# Fitting a minibinder to cytochrome c4

A hydrophobic patch bordered by lysines sets a binder two chemical tasks: it must shield nonpolar side chains from water while leaving nearby charged and polar groups either solvated or paired. This site on bacterial cytochrome c4 poses that problem for a 93-residue minibinder.

Target sequence: MKQTLFLAVFASVLVTASPAWSADEAKTDANADTKVKQLVKKQCGGCHGDDGNSVKPTVPKLAGQHADYLYKQLRNFKATDGKPAGPSNPMYPTPSDLVYIASPEGKLPERTNPLYFVVMNGMVKDLTDADMKAVAVYFSEQTRKSADSVTKSGEGFEAAQRLYRVGDAVRHVPSCAGCHGPTGDGLPAQFPRLSGQLANYTLKQLKNFRAGYRTNDPNRMMRDITYRLTEEEIEALSDYIAGLR

Starting binder: QHLRVLTRKNVIKVLENLVEESKKAGDKYVLNTSKAYLEHFQGKTDEEYRELVFSHMVQMKDFLEQLRDMAKELGRQDIVDTVEDMIKDVKSL

Here is the predicted structure of the unmutated complex.
């Protein structure tokens, strides 16, 4: 009957299981959610809608777009006047960060044409890197409301469907589906979701790539593709893409 | 060379009017767009503005068409007419 009796001393120390870790975690999540929603409403929602479902023909829907793509675009807009916004985190570069390594002068990809991108260059001017990440994640989590599609039939539309699905080997045009997926869902980082996007926005971007007014595509990928397309094909693709689901 | 209507001063005046009218209408799209361009052109000299116009005529035409469309949205036909004259200036270059 040795020492077992004094080991029966109950730990009468009331360890109040403070829910502080649960309450603090929940409070922190609610505060971060409130901050990003306020930022979006103040800085983004007037044009893109508070949920990223723009109704302005040339203002893109952001709802359901890949977060890495959105973040890359915000950084590329912030490189106003040839001042690149540095890498998002030098220790943990994103796939978008790796693209700027290929620049001969160490320049980041930029989306700063002095007339086409002035509005977005101004809107991102005072955003921190943390703001841009939070906004990108916020919109990526929103449900996209389908764009109004212009359903057309005939040779132009069928040719666009063939270009999208198969490409054109004779002209060295790769299929759009090879990168953006058969339903236009895209792939994280470099291949945006196209499905449900406003047709006039898509049209303007394809024209801007083709003309060299938008140059933030890695390795000139979209510029080289759109260079090989006719204006009629770009118009028809924009209508076809808007109807993708 | 013949920028009689499409001067920096006149573009700024159009943008200032669009800012004022969009505030009255509660139109955040026109307000934010007009304010961004107003700041952009206010930050340029007349010479920098002229260089911009002559080196970016396609983009300038698209910008003016956007101004016209915003003026239509606000129901300001007088601004629409002014911007249409500016578009004619670009086309004559």
């Amino acid at each position: 009957m040795k020492q077992t009796l004094f080991l029966a001393v109950f730990a009468s120390v009331l360890v109040t299981a403070s829910p502080a870790w649960s309450a603090d975690e929940a409070k922190t999540d609610a505060n971060a959610d409130t901050k990003v929603k306020q930022l979006v409403k103040k800085q983004c929602g007037g044009c893109h809608g508070d949920d990223g479902n723009s109704v302005k023909p040339t203002v893109p829907k952001l709802a359901g777009q890949h977060a890495d793509y959105l973040y890359k675009q915000l950084r590329n807009f912030k490189a106003t006047d040839g001042k690149p916004a540095g890498p998002s985190n030098p220790m943990y570069p994103t796939p978008s960060d790796l693209v700027y390594i290929a620049s001969p002068e160490g320049k980041l990809p930029e989306r700063t044409n002095p007339l086409y991108f002035v509005v977005m260059n101004g809107m991102v001017k005072d955003l921190t890197d943390a703001d841009m990440k939070a906004v990108a994640v916020y919109f990526s989590e929103q449900t996209r409301k389908s764009a109004d599609s212009v359903t057309k039939s005939g040779e132009g539309f069928e040719a666009a469907q063939r270009l999208y699905r198969v490409g054109d080997a004779v002209r060295h045009v790769p299929s759009c589906a090879g990168c953006h997926g058969p339903t236009g869902d895209g792939l994280p980082a470099q291949f945006p979701r196209l499905s449900g996007q406003l047709a006039n926005y898509t049209l303007k971007q394809l024209k801007n790539f083709r003309a060299g007014y938008r140059t933030n595509d890695p390795n000139r990928m979209m510029r080289d593709i759109t260079y090989r397309l006719t204006e009629e094909e770009i118009e028809a693709l924009s209508d076809y893409i808007a109807g993708l689901r | 060379q013949h920028l009689r209507v499409l001067t920096r001063k006149n573009v700024i005046k159009v943008l200032e009017n669009l800012v004022e009218e969009s505030k009255k209408a509660g139109d955040k799209y026109v307000l934010n767009t007009s304010k961004a361009y107003l700041e952009h052109f206010q930050g340029k000299t007349d010479e920098e503005y002229r260089e911009l116009v002559f080196s970016h005529m396609v983009q300038m035409k698209d910008f003016l068409e956007q101004l016209r469309d915003m003026a239509k949205e606000l129901g300001r036909q007088d601004i629409v007419d002014t911007v249409e004259d500016m578009i004619k200036d670009v086309k004559s270059l």

All structures and binding outcomes here are computed predictions, and none is measured in an experiment.

At the start, binder helix 2 lies across target V118, V119 and M123, while helices 3 and 4 meet the target loop carrying P114, L115 and Y116. Each step edits the reference, meaning the best binder so far.

## Around the target's P114 to Y116 loop

Problem: What does H40→Y do in binder helix 2?

Solution: Predicted binding is stronger, and the edit joins the reference. Histidine touches target V118 and hydrogen-bonds to the backbone of target P114. Tyrosine keeps only the V118 contact, and binder L52 also leaves P114. The larger ring may cover the valine better, but the contacts alone do not explain the gain.

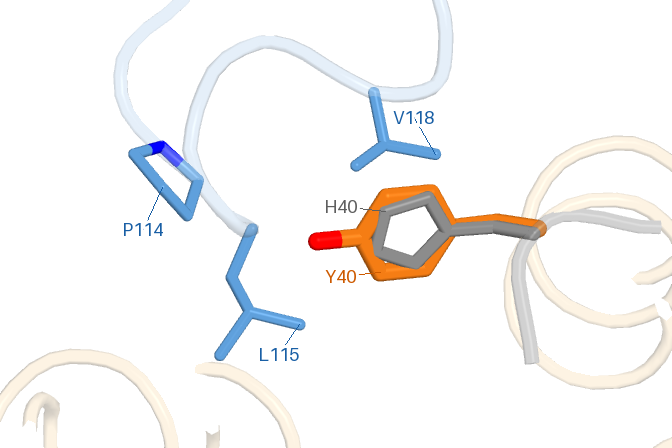
H40→Y near target P114, L115 and V118, with the old side chain gray, the new one orange and target residues blue. The close-ups each come from a single predicted structure, whose polar contacts are dashed; the text counts only contacts that most of the models share.

Problem: How does the same exchange, H56→Y, fare in a binder loop?

Solution: It underperforms in silico, so H56 stays. Either ring rests against target P114, while elsewhere binder Y29 loses target V59. The bulkier ring may slightly unsettle the fit.

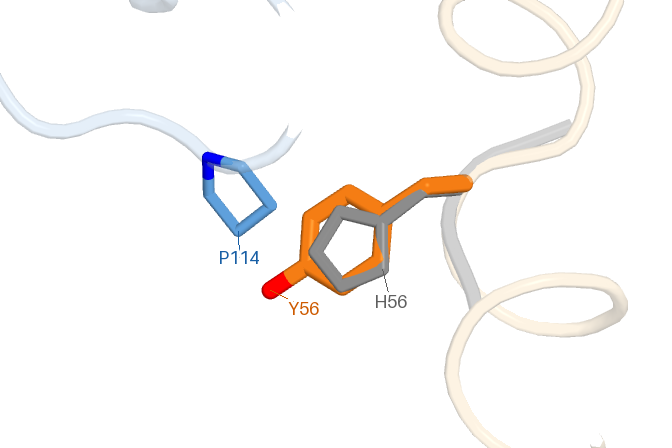
H56→Y beside target P114.

Problem: What follows from D62→I in binder helix 4?

Solution: The modelled interaction gets much weaker, and the edit is dropped. Aspartate both touches and hydrogen-bonds to target Y116. Isoleucine keeps the touch but cannot form the bond, a likely cost. The reference's hydrogen bond from binder Q59 to target N113 also disappears.

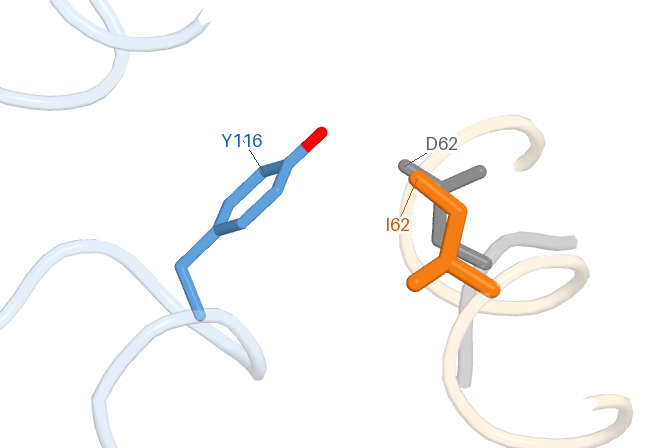
D62→I beside target Y116.

Problem: What happens when F41→D puts a charge in helix 2?

Solution: Predicted binding is about the same, and the reference keeps F41. Phenylalanine lies against target L115, whereas aspartate finds no lasting partner, which suggests that this contact contributes little.

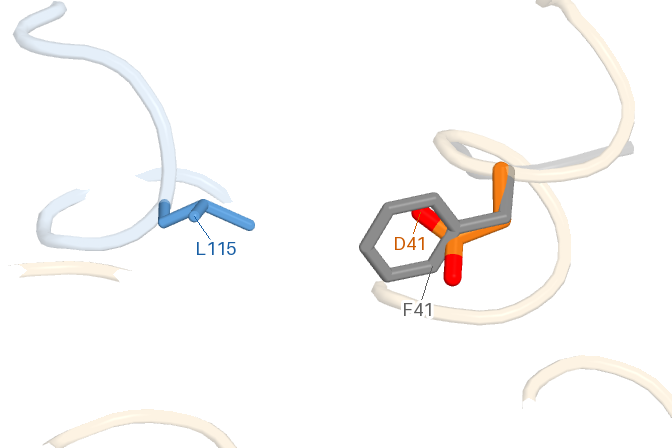
F41→D beside target L115.

## Helix 4 and the contacts near target K56

Problem: How do Q59→K, in helix 4, and E73→W, farther along it, act together?

Solution: The pair is predicted to bind far more weakly and is discarded. Lysine retains glutamine's hydrogen bond to target N113 and its contacts with target L115, Y116 and Y213. Tryptophan trades a salt bridge with target K56 for a glancing touch, and binder H56 loses target P114. A more positive binder may suit this lysine-rich site poorly, but neither edit is tested alone.

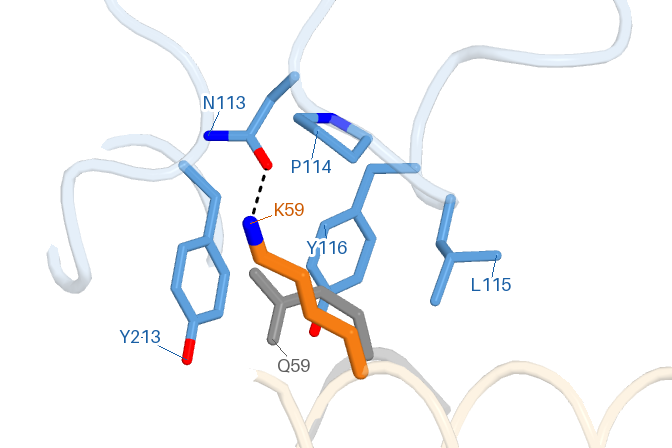
Q59→K among target N113, P114, L115, Y116 and Y213.

Problem: What comes of Y29→S with Y40→L, both in helix 2?

Solution: This design underperforms by a wide margin in silico, so both tyrosines stay. Serine still meets target C47 and K56 but no longer reaches V59. Leucine only grazes target P114, L115 and V118, where tyrosine sits against V118. Lost packing at either position could be responsible.

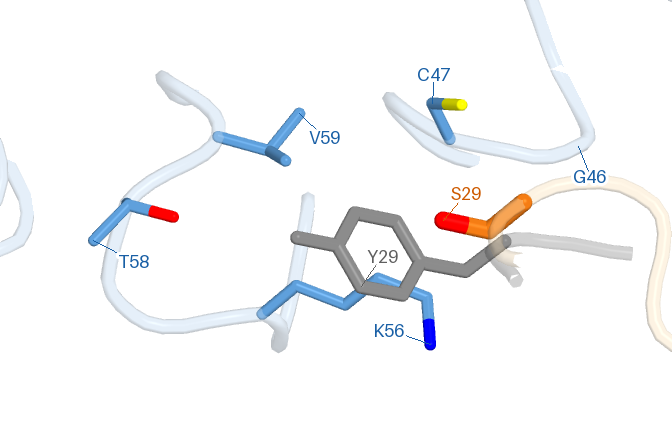
Y29→S near target G46, C47, K56, T58 and V59.

Problem: What is the effect of E73→V alone in helix 4?

Solution: The modelled interaction is essentially unchanged, and E73 is retained. Valine gives up the salt bridge to target K56 and makes no stable contact instead. The bridge may be worth little, as is common when water competes for both charges.

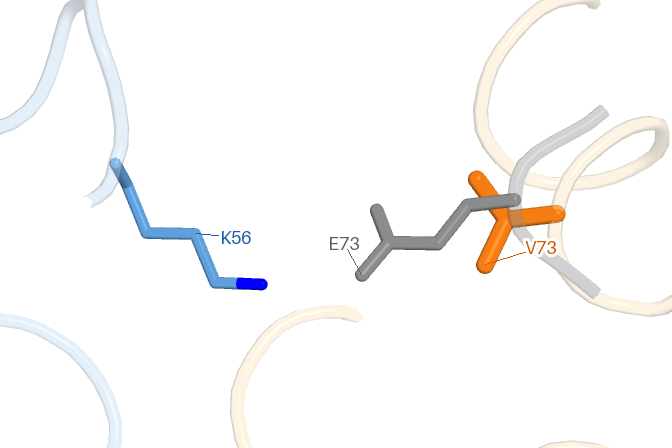
E73→V beside target K56.

Problem: How does the small, polar edit D62→S fare in helix 4?

Solution: Predicted binding is much weaker, so D62 stays. Serine loses the hydrogen bond to target Y116 and scarcely reaches that residue. Polarity alone seems insufficient without aspartate's length or charge.

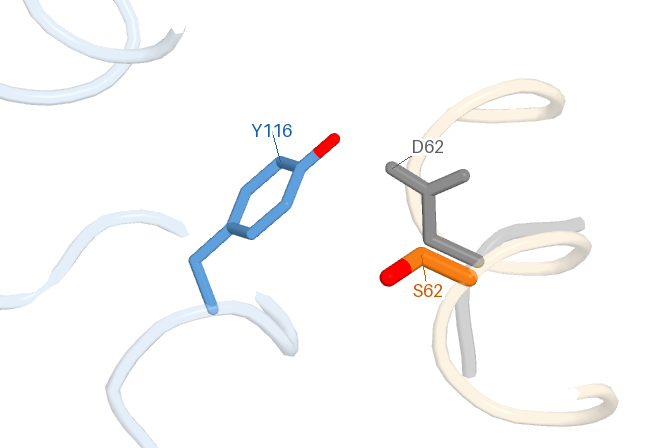
D62→S beside target Y116.

Problem: What does Q59→V do in the same helix?

Solution: The design is predicted to bind more weakly and is set aside. Valine still touches target L115, Y116 and Y213 but loses the hydrogen bond to N113. Binder F63 gains contact with target L115, while binder M60 loses it and binder Y37 loses its bond to that residue's backbone. Binder H56 also leaves target P114. A short, branched side chain may fit this loop poorly.

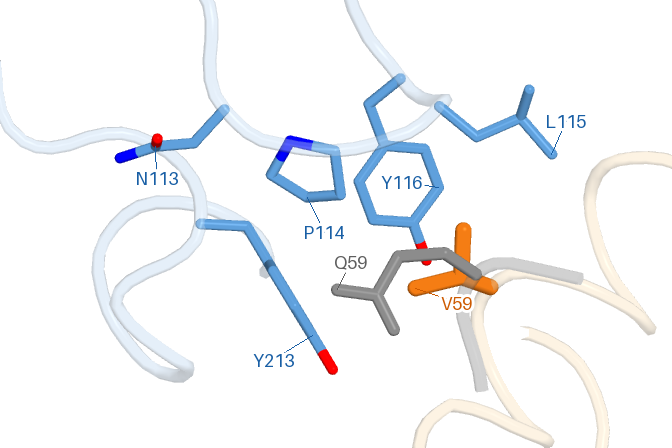
Q59→V among target N113, P114, L115, Y116 and Y213.

## The binder's aromatic and acidic contacts

Problem: What happens when F41→Y adds a hydroxyl to helix 2?

Solution: The modelled interaction gets far weaker, and F41 stays. Phenylalanine contacts target L115, but with tyrosine the binder cannot be placed reliably, leaving no contacts to interpret. Since the smaller aspartate is tolerated, crowding is one possible cause.

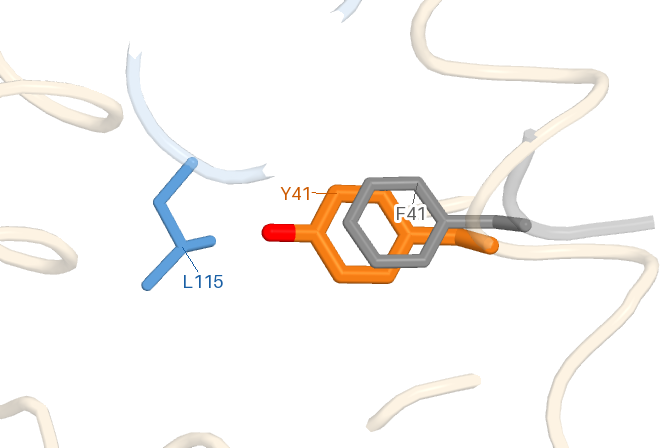
F41→Y with target L115.

Problem: How does the binder respond to E39→Q in helix 2 with D62→F in helix 4?

Solution: It underperforms heavily in silico, and neither edit is kept. Glutamine loses the salt bridge to target K125, and phenylalanine touches target Y116 without the hydrogen bond. The result fits the other edits at binder position 62, though each edit's share is unknown.

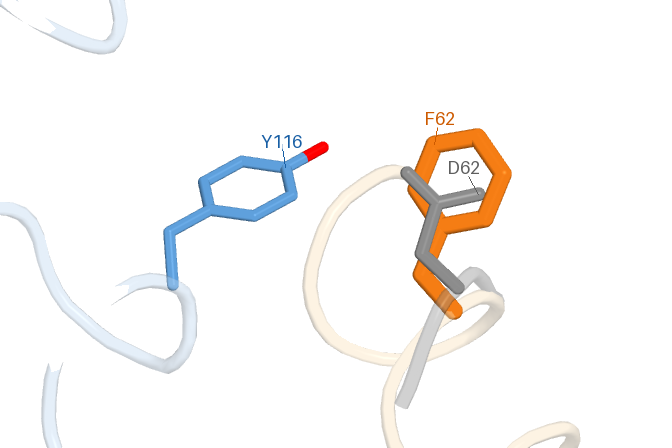
D62→F beside target Y116.

Problem: What do the larger rings of Y29→W in helix 2 and H56→Y in the loop do together?

Solution: Predicted binding is far weaker, so the reference stands. Tryptophan keeps target C47, K56 and V59, and tyrosine keeps target P114, so the contacts offer no explanation. H56→Y is unfavorable alone, and the larger drop suggests that tryptophan adds a cost.

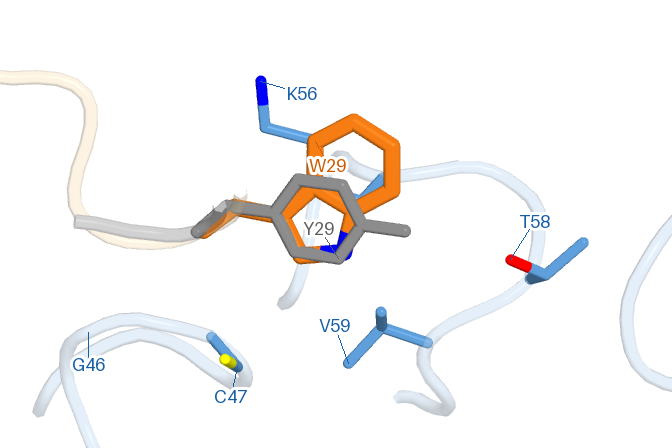
Y29→W near target G46, C47, K56, T58 and V59.

Problem: What results from F41→I in helix 2 with D62→Y in helix 4?

Solution: This pair is predicted to bind much more weakly and is dropped. Isoleucine loses target L115. Tyrosine lies against target Y116 and K204 but lacks aspartate's hydrogen bond, and the binder shifts on the target. The missing bond plausibly matters, although this step cannot separate the edits.

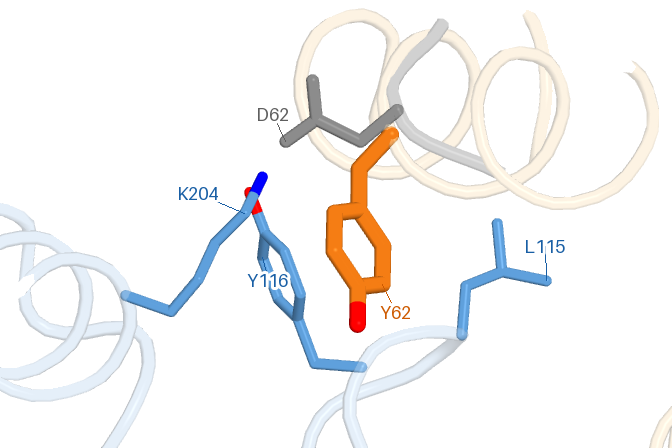
D62→Y near target L115, Y116 and K204.

## Helix 2 against the target's V118 to M123 stretch

Problem: What does A36→V change in helix 2?

Solution: The modelled interaction gets stronger, and V36 enters the reference. Alanine reaches only target V119, whereas valine meets V118, V119, G122 and M123. Its extra methyl groups probably fill nonpolar space, outweighing the contacts lost between binder Y29 and target V59 and between binder T33 and target V119.

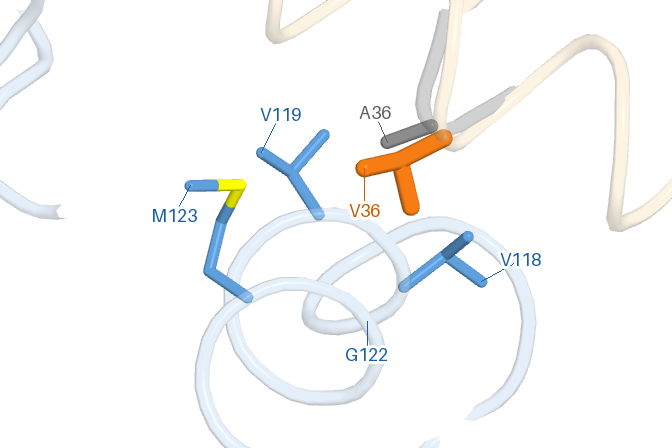
A36→V against target V118, V119, G122 and M123.

Problem: How do V36→Y and Y40→K fare on neighboring turns of that helix?

Solution: Predicted binding is much weaker, and both edits are discarded. In the reference, these residues share target V118, but the variant has no dependable placement. Tyrosine may overfill valine's space, or lysine may bring charge onto a nonpolar surface.

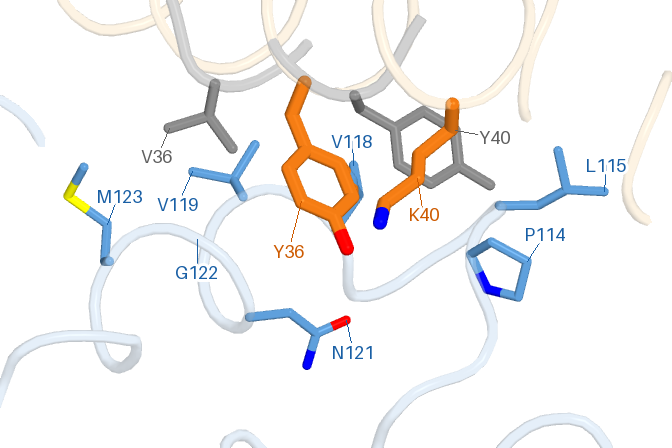
V36→Y and Y40→K near target P114, L115, V118, V119, G122 and M123.

Problem: What does Y40→I do by itself?

Solution: It greatly underperforms the reference in silico, so Y40 stays. Isoleucine still touches target V118, but binder V36 loses target V118, G122 and M123, even as binder Y29 regains target V59. The aromatic ring may help seat the helix so that V36 can pack.

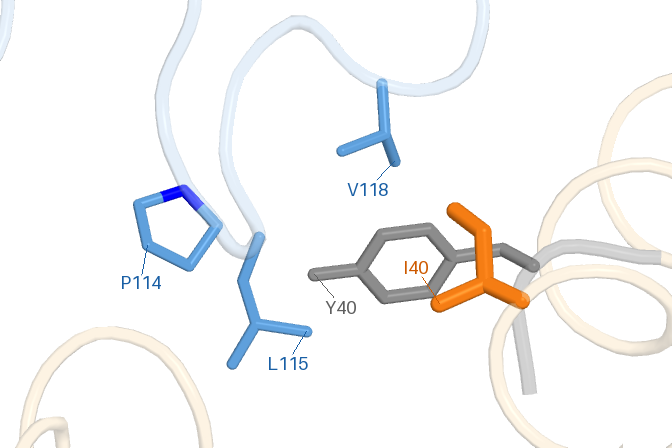
Y40→I near target P114, L115 and V118.

## Helix 4 and the loop before it

Problem: What follows from Q59→M in helix 4 with D89→E in helix 5?

Solution: The pair outperforms the reference in silico, and both edits are carried forward. Methionine replaces the hydrogen bond to target N113 with packing, keeps L115, Y116 and Y213, and adds P114. Binder Y40 gains a hydrogen bond to the target P114 backbone. Target L115 gains binder F63 but loses binder L52, M60 and the hydrogen bond from Y37. Binder position 89 makes no lasting contact before or after, so flexible, nonpolar methionine is the likelier cause, though it is not isolated.

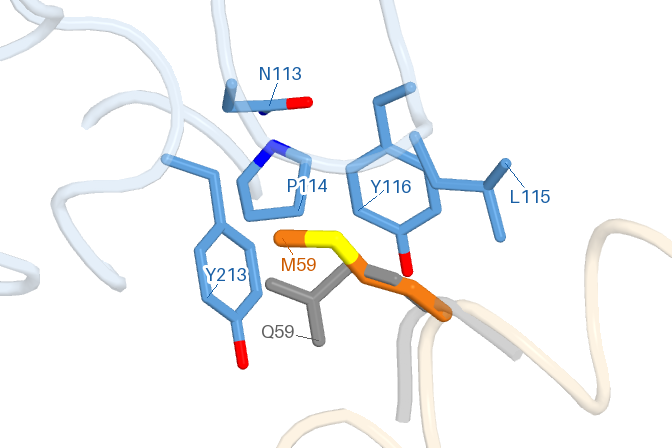
Q59→M among target N113, P114, L115, Y116 and Y213.

Problem: What happens with H56→D in the loop and F63→L in helix 4?

Solution: The modelled interaction gets far weaker, and neither edit is kept. Aspartate leaves target P114 to touch and hydrogen-bond to target Y213. Leucine only brushes target L115, where phenylalanine packs, although binder L52 regains that contact. Binder Y40 and M59 lose their links to target P114, and binder V36 loses target M123. The new bond apparently cannot offset these losses, which either edit could cause.

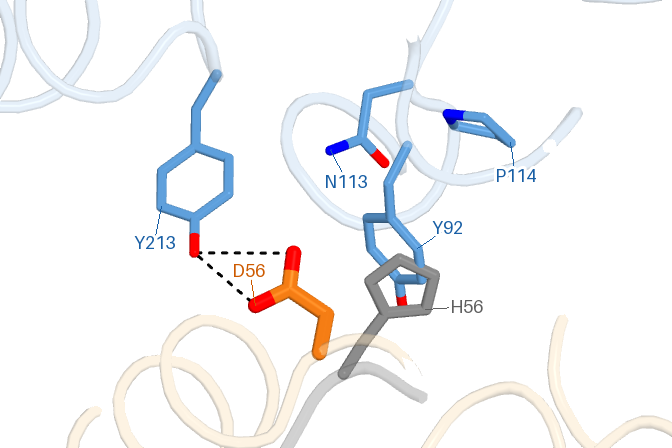
H56→D near target Y92, N113, P114 and Y213.

## The whole interface

The best design combines H40→Y, A36→V, Q59→M and D89→E, and is predicted to bind far more tightly than the start, with a confidently modelled interface.

Final binder: QHLRVLTRKNVIKVLENLVEESKKAGDKYVLNTSKVYLEYFQGKTDEEYRELVFSHMVMMKDFLEQLRDMAKELGRQDIVDTVEDMIKEVKSL

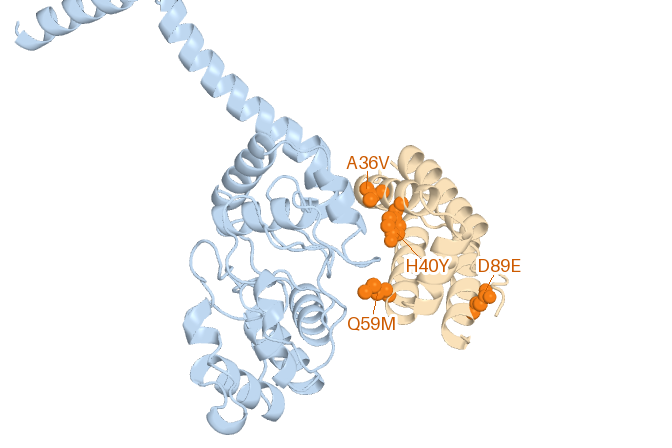
The final complex, with the target pale blue, the binder pale orange and side chains that differ from the start as orange spheres.

The predictions favor closely fitted packing on the target's hydrophobic patch. On the binder, that means valine at 36 against the target helix, tyrosine at 40 against target V118 and P114, and probably methionine at 59 along the target loop. They also favor one particular polar residue, aspartate at 62, which hydrogen-bonds to target Y116 and, in the final model, pairs with target K204.

Binder H56 is preferred over tyrosine, while the case for keeping Y29, E39 and F63 rests only on paired edits. The contacts of binder F41 and E73 appear dispensable, though that does not make every replacement safe. The predictions advise against tyrosine at 41, short branched side chains at 40 or 59, and giving up the carboxylate at 62.